Designing a nanobody against 2,3-diketo-L-gulonate reductase

The target is 2,3-diketo-L-gulonate reductase from Enterobacterales, possibly just one domain of it. The site combines largely hydrophobic helical surfaces with loop residues, including the N-terminus.

Target sequence: MKVTFEQLKAAFNRVLISRGVDSETADACAEMFARTTESGVYSHGVNRFPRFIQQLENGDIIPDAQPKRITSLGAIEQWDAQRSIGNLTAKKMMDRAIELAADHGIGLVALRNANHWMRGGSYGWQAAEKGYIGICWTNSIAVMPPWGAKRVSHRHQTR

Starting nanobody: QVQLVESGGGLVQAGGSLRLSCAASGFILSKYFVNWFRRAPGKEREFVAAIEVKYNIEFYTDSVQGRFTISRDHAKNTVSLQMNSLRPEDTAVYYCAAAEEFLGGGIAYWGQGTRVTVSA

Predicted starting complex, target first:
């Protein structure tokens, strides 16, 4: 690759700062996009970044929003992302699941109102680095009826 | 008619400067990455610089970092490459290309190229 991680991160950070994202959030977000690009996953890295900025402009992503816990039942929690930055929130939620697993042997966090692409491999490694097995999944957007279903799930439906 | 046209090439002595321009007609550059590639005699085409036009995200190959600056002009629908401290090894035909993805993924339009010759 002819562009370094440092050049990528600096470029992303400059744009995020110019859009009013605070320095700590901009650094974390820029690092995630740069590492994804460096690993060769351009579809979720540099190629996705312009669309991410469009989402900030549109209010689809609220950069200083924080996830909020909705319910708690032992090792299982439900959280609302509240249109927060999806990659950063997903990282926080995996950390939360690891905490629950430390207390209960297993941890599960369900997240709704998330508005970002997740690179599931990143969160699996996050868990593995701490000695846990991490599994992530999300619903896909249905654009046609599956298996003879009579209704179509629409992108705009809340999760 | 949709086209992408380079200009600004020429002959310059080592240490000199040139400014290349890439002008689009029939489409809007702000929806694209604009790349500069170059092909030296007897060599394969290589990446030089790129810009994501809408948000001004600039990228450079190592050999030109600090010497070349890519920039945009929304009003003129152009992208420029300011080339300073030119060296003989910068001698090449320079091409601009508009692509939907970084580093030429989904390239939609190519220019014809503009010649740059840097004499010792």
């Amino acid at each position: 690759m002819k562009v370094t991680f440092e050049q990528l991160k600096a470029a992303f950070n400059r744009v995020l700062i110019s859009r009013g994202v605070d320095s700590e959030t901009a650094d974390a977000c820029a690092e995630m996009f740069a590492r994804t690009t460096e690993s060769g996953v351009y579809s979720h890295g540099v190629n996705r970044f312009p669309r991410f900025i469009q989402q900030l402009e549109n209010g689809d992503i609220i950069p200083d929003a924080q996830p909020k816990r909705i319910t708690s039942l032992g090792a299982i929690e439900q959280w609302d992302a509240q249109r927060s930055i999806g990659n950063l929130t997903a990282k926080k939620m995996m950390d939360r699941a690891i905490e629950l697993a430390a207390d209960h042997g297993i941890g599960l966090v369900a997240l709704r109102n998330a508005n970002h692409w997740m690179r599931g491999g990143s969160y699996g490694w996050q868990a593995a680095e701490k000695g846990y097995i991490g599994i992530c999944w999300t619903n896909s957007i249905a654009v046609m009826p599956p298996w003879g279903a009579k209704r179509v799930s629409h992108r705009h439906q809340t999760r | 008619q949709v086209q992408l046209v380079e200009s600004g090439g020429g002959l310059v002595q080592a240490g000199g400067s040139l400014r290349l321009s890439c002008a689009a007609s029939g489409f809007i550059l702000s929806k694209y990455f604009v790349n500069w590639f170059r092909r030296a005699p007897g060599k394969e085409r290589e990446f030089v610089a790129a810009i994501e036009v809408k948000y001004n995200i600039e990228f450079y190959t190592d050999s030109v970092q600090g010497r070349f600056t890519i920039s945009r002009d929304h009003a003129k629908n152009t992208v420029s490459l300011q080339m300073n401290s030119l060296r003989p090894e910068d001698t090449a035909v320079y091409y601009c290309a508009a692509a939907e993805e970084f580093l030429g993924g989904g390239i939609a339009y190519w220019g014809q190229g503009t010649r740059v010759t840097v004499s010792a």

All structures and binding effects here, however plausible, are computed rather than measured. Numbering is sequential along each chain, and every swap is in the binder.

1. What does Y55T in CDR2 do? Result: Predicted binding is reduced, and the starting design stays. Binder Y55 lies against target P50, I53 and E57 and hydrogen-bonds to E57. The mutant cannot be placed reliably, but threonine is probably too short to cover this patch.

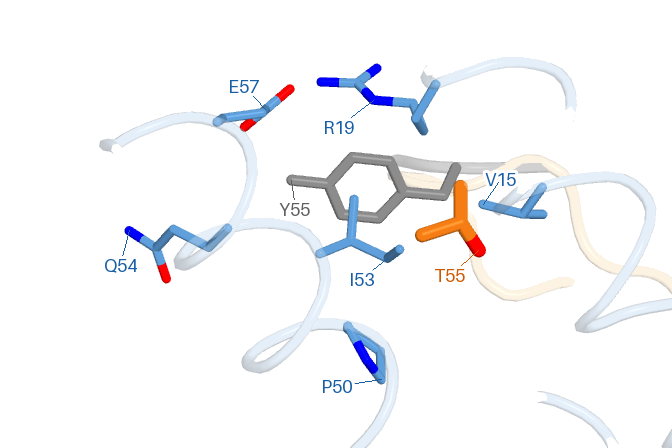
Y55T is overlaid on the earlier pose, with the old side chain gray, the new one orange, and target residues including P50, I53 and E57 blue. Only one of the repeated predictions is pictured each time, with dashes for its possible hydrogen bonds; a bond that most other predictions lack is treated as absent in the text.

2. How does F33H in CDR1 fare with E52M and Y55R in CDR2? Result: The combination is predicted to be damaging and is dropped. Binder F33 originally touches target V46, while binder E52 and Y55 meet target P50. The new contacts are uncertain. More polar side chains at 33 and 55 may suit this surface poorly, though no single swap can be blamed.

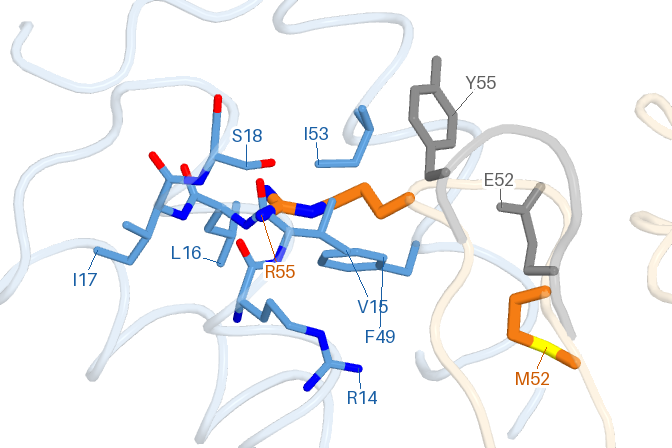
Y55R and E52M are overlaid on the earlier pose near target V15, F49 and I53.

3. What follows from E101T in CDR3? Result: Predicted binding is essentially unchanged, and the swap is not kept. Binder E101 rests against target N47. The glutamate may contribute little, but without a dependable model of the mutant, the contacts cannot explain the outcome.

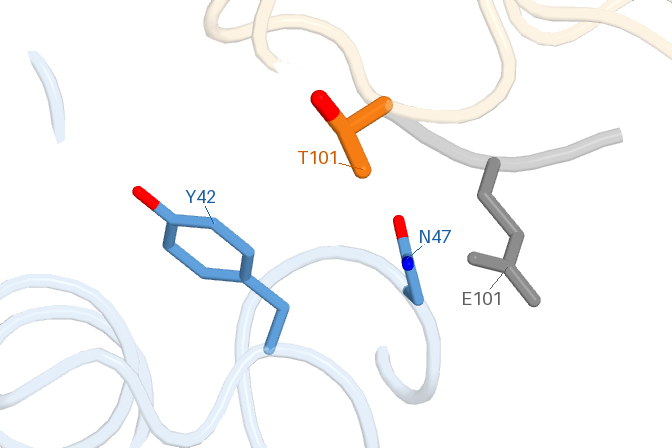
E101T is shown beside target Y42 and N47.

4. What is the effect of F102L in CDR3? Result: Predicted binding is improved, making this the best design so far. Leucine gives up phenylalanine's contact with target V3 but keeps V46 and the backbone hydrogen bond to N47. Neighbouring binder L103 gains contact with target V46 and its own backbone bond to N47, while binder F33 shifts from target V46 to P50. The smaller side chain may let this version of the loop settle closer.

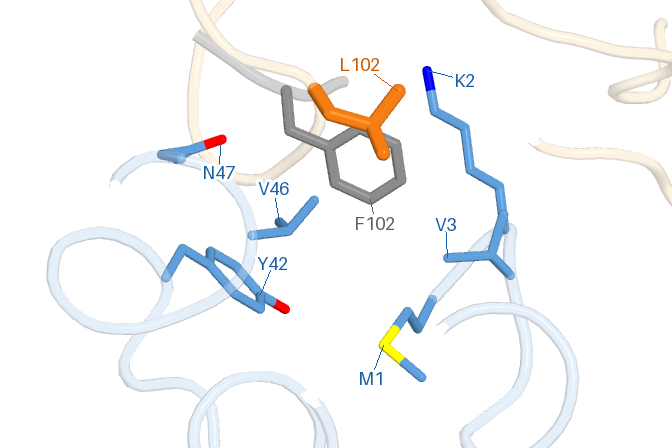
F102L is shown with target V3, V46 and N47.

5. What happens when CDR2 takes Y55L and F59G? Result: Predicted binding is greatly reduced, so neither is kept. Binder Y55 covers target P50, I53, Q54 and E57, and binder F59 nestles among target L8, A11, F12 and V46. The mutant has no clear placement. Glycine would leave that second, hydrophobic patch bare and loosen the backbone, a plausible but unisolated cause.

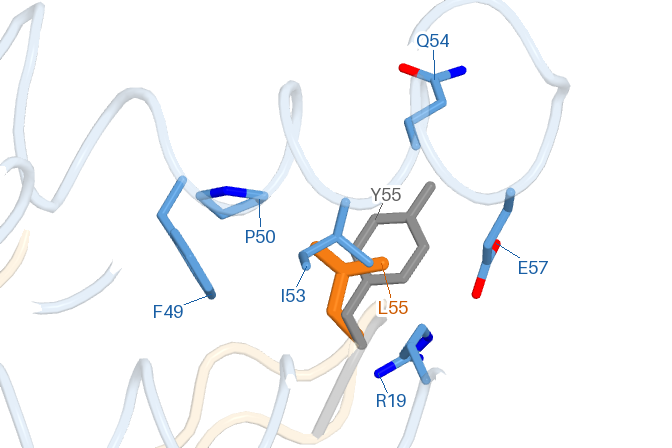
Y55L is overlaid on the earlier pose near target P50, I53, Q54 and E57.

6. How does E52F fare alone? Result: It is predicted to be severely damaging and is discarded. Binder E52 sits against target P50, as do binder F33, Y55 and I57. The new ring's position is uncertain, but it may be too bulky and rigid for this crowded spot.

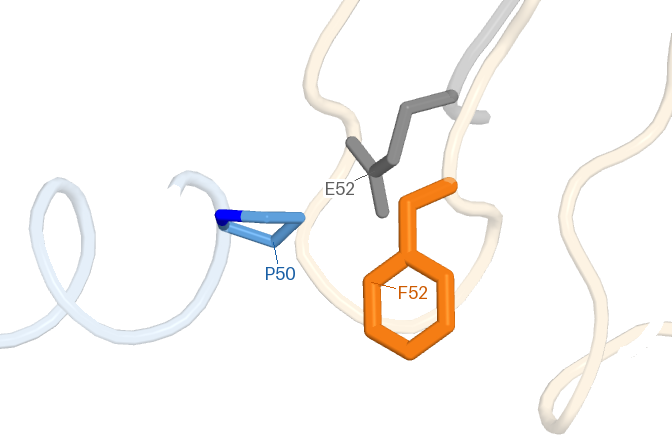
E52F is shown beside target P50.

7. What comes of combining F33H, Y55H and I57F? Result: Predicted binding is sharply reduced, and the F102L design stays. All three original residues touch target P50, and binder I57 in CDR2 also reaches target V15 and F49. No trustworthy arrangement emerges. The histidines offer less hydrophobic surface and phenylalanine may crowd its neighbours, but these effects cannot be separated.

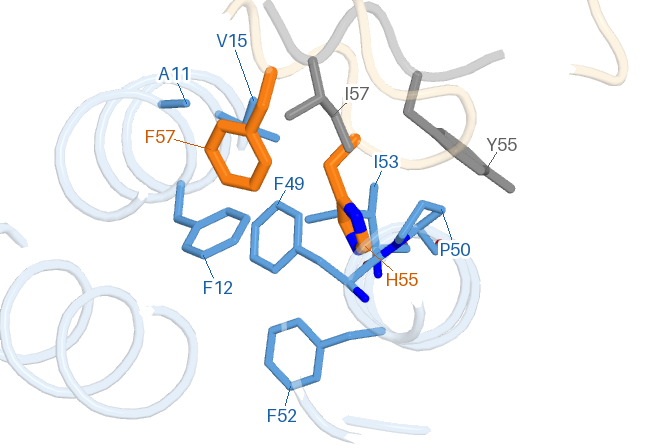
Y55H and I57F are overlaid on the earlier pose near target V15, F49, P50 and I53.

8. What about K54R in CDR2 with L102F and L103Y in CDR3? Result: Predicted binding is greatly improved, and this mutant becomes the best design so far. Binder Y103 keeps leucine's contacts with target M1, Y42 and V46 and its backbone bond to N47. It also reaches target K2 and T37 and hydrogen-bonds to the backbone of K2 and V3. The restored binder F102 adds contact with target K2 and V3 and a backbone bond to K2. Binder K54 only grazes target Q54, and R54 finds no lasting partner. Tyrosine's ring and hydroxyl plausibly secure the target's N-terminus, although the three swaps share the credit.

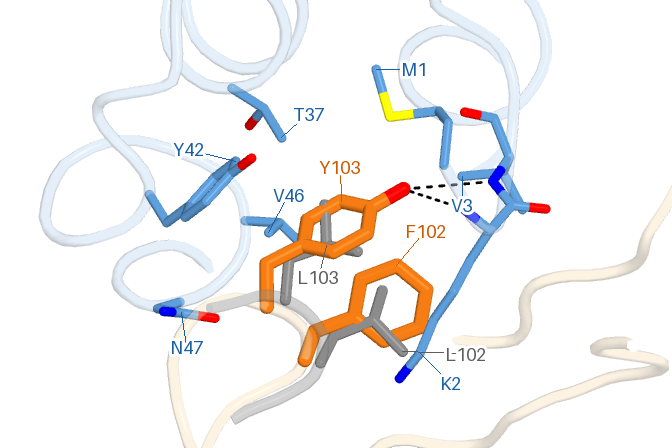
L103Y and L102F are shown with target M1, K2, V3, T37, Y42, V46 and N47.

9. How do E58T in CDR2 and Y103Q affect the design? Result: The pair is predicted to be highly damaging and is not kept. Binder E58 makes a backbone hydrogen bond to target R14, and binder Y103 sits between the target's N-terminus and Y42. The mutant's contacts are unresolved. Glutamine can hydrogen-bond, but probably cannot replace the ring's broad surface.

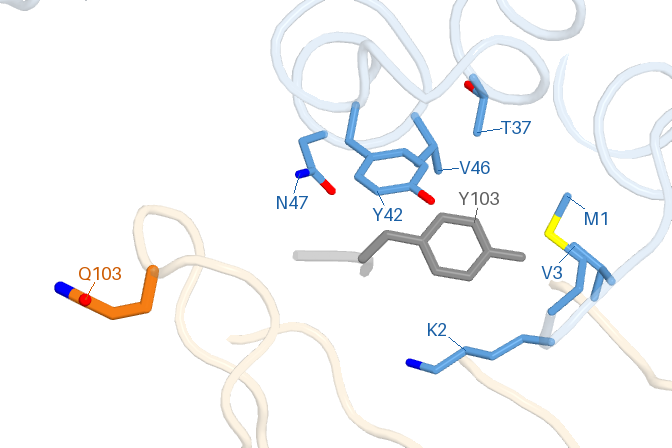
Y103Q is overlaid on the earlier pose near target K2, V3 and Y42.

10. What if Y103Q comes with E52A and Y55I? Result: Predicted binding is strongly reduced, and all three are dropped. No reliable complex is modelled. The smaller side chains may thin the contact around target P50 and at the N-terminus together.

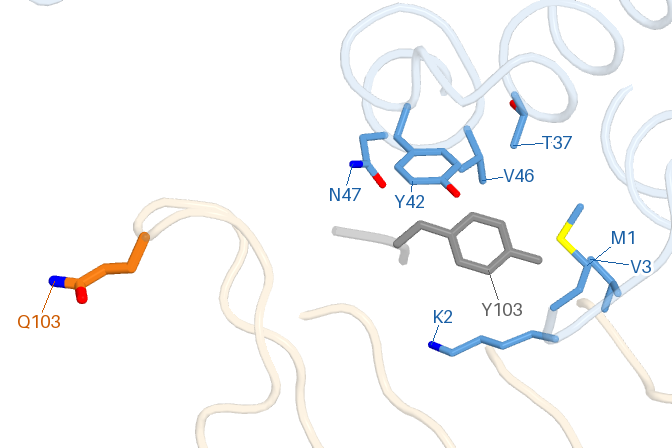
Y103Q is overlaid on the earlier pose near target M1, T37 and V46.

11. What do N35F in CDR1, Y55L and Y103N do together? Result: They are predicted to be very damaging and are set aside. Binder N35 and Y103 both hydrogen-bond to target K2. The new geometry is unknown, but phenylalanine's side chain cannot make such a bond, and asparagine at 103 probably lacks tyrosine's reach.

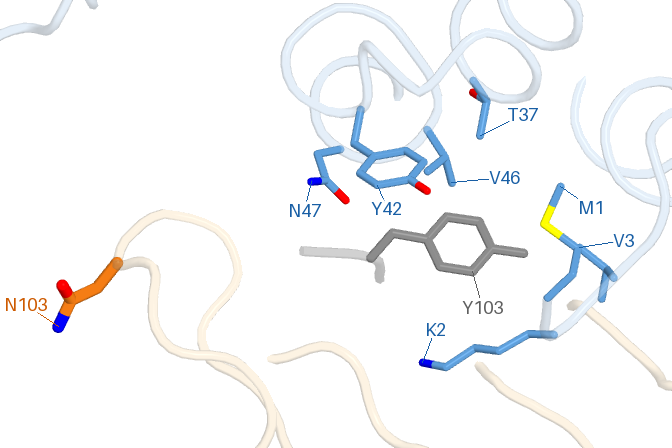
Y103N is overlaid on the earlier pose near target K2, V3 and T37.

12. How does CDR2 respond to E52M, Y55L and I57L? Result: The set is predicted to be tolerated, with no clear gain, and is not carried forward. Binder M52 keeps the contact with target P50. Binder L55 holds target P50 and I53, trading Q54 and E57 for F49. Binder L57 keeps target V15 and F49, trading P50 for A11 and F12. Elsewhere, binder R54 gains a salt bridge to target E57, and binder F59 loses target F12. Gains and losses may balance, which suggests that E52M and Y55L need not explain the earlier setbacks.

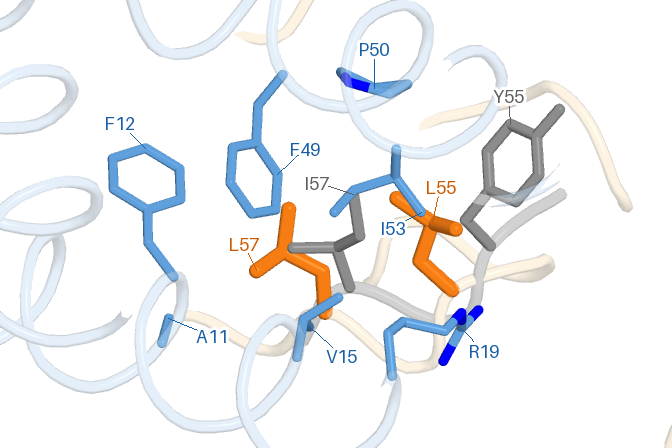
Y55L and I57L are shown with target A11, F12, V15, F49, P50 and I53.

13. What is the outcome of Y55P, F59E and Y103I? Result: Predicted binding is heavily reduced, and the swaps are discarded. They remove rings that face target I53, L8 and Y42, respectively, and the mutant's position is undetermined. Proline may distort CDR2, glutamate would bring charge into a hydrophobic patch, and isoleucine lacks tyrosine's hydroxyl.

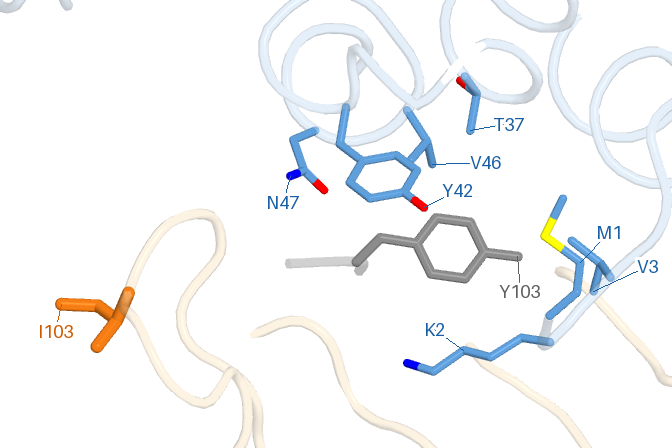
Y103I is overlaid on the earlier pose near target K2, Y42 and V46.

14. What does N35W do alone? Result: This swap is predicted to be severely damaging, so binder N35 stays. Tryptophan cannot be located with confidence. It probably disrupts asparagine's hydrogen bond to target K2 and overfills the space.

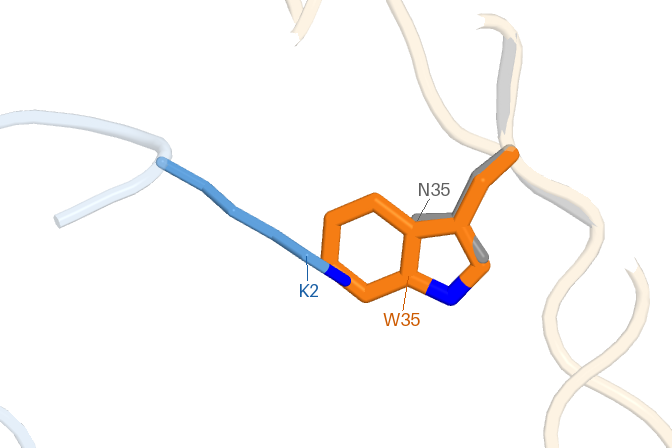
N35W is shown beside target K2.

15. How does I57L fare with E58I? Result: The pair is predicted to be advantageous and is kept. Binder L57 again leaves target P50 for A11 and F12 while holding V15 and F49. Binder I58 loses the backbone bond to target R14 and only brushes A11 and R14. Binder Y55 exchanges packing against target E57 for a hydrogen bond, and binder F59 loses target F12. Leucine may fit this helix better, but it also appears in mutant 12 without a net gain, so neither swap earns sole credit.

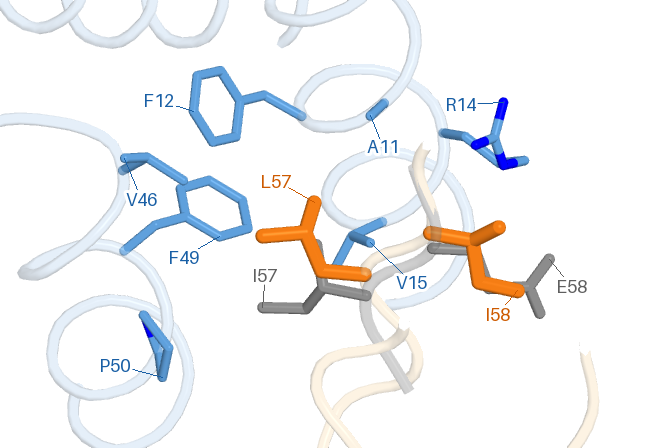
I57L and E58I are shown with target A11, F12, R14, V15 and F49.

The best design overall is mutant 15, which differs from the start by K54R, I57L, E58I and L103Y. Its predicted binding is greatly improved over the start, and its interface is modelled with moderate confidence.

Final nanobody: QVQLVESGGGLVQAGGSLRLSCAASGFILSKYFVNWFRRAPGKEREFVAAIEVRYNLIFYTDSVQGRFTISRDHAKNTVSLQMNSLRPEDTAVYYCAAAEEFYGGGIAYWGQGTRVTVSA

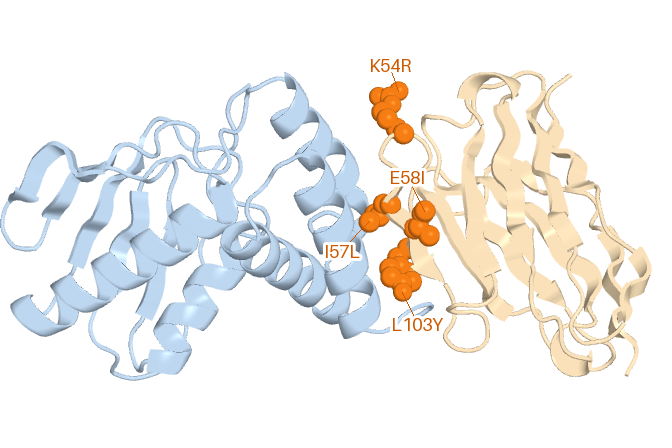
The final complex shows the target in pale blue and the binder in pale orange, with side chains that differ from the start as orange spheres.

What does this target want from a binder? In CDR3, the predictions favor tyrosine at 103 beside phenylalanine at 102, covering target K2 and V46 and hydrogen-bonding to the N-terminus and N47. Leucine at 102 is favored in the earlier loop that carries L103. A small polar asparagine at binder 35 supplies a further bond to target K2.

Along the helices, the predictions favor hydrophobic binder residues: phenylalanine at 33 and 59, leucine at 57 paired with isoleucine at 58, and tyrosine at 55, where leucine is tolerated in one combination. Binder 52 appears to suit a flexible, unbranched side chain. The predictions argue most directly against bulky rings at 35 and 52 and a short polar residue at 55. On the weaker evidence of combined swaps, they also disfavor removing the rings of binder F59 and Y103.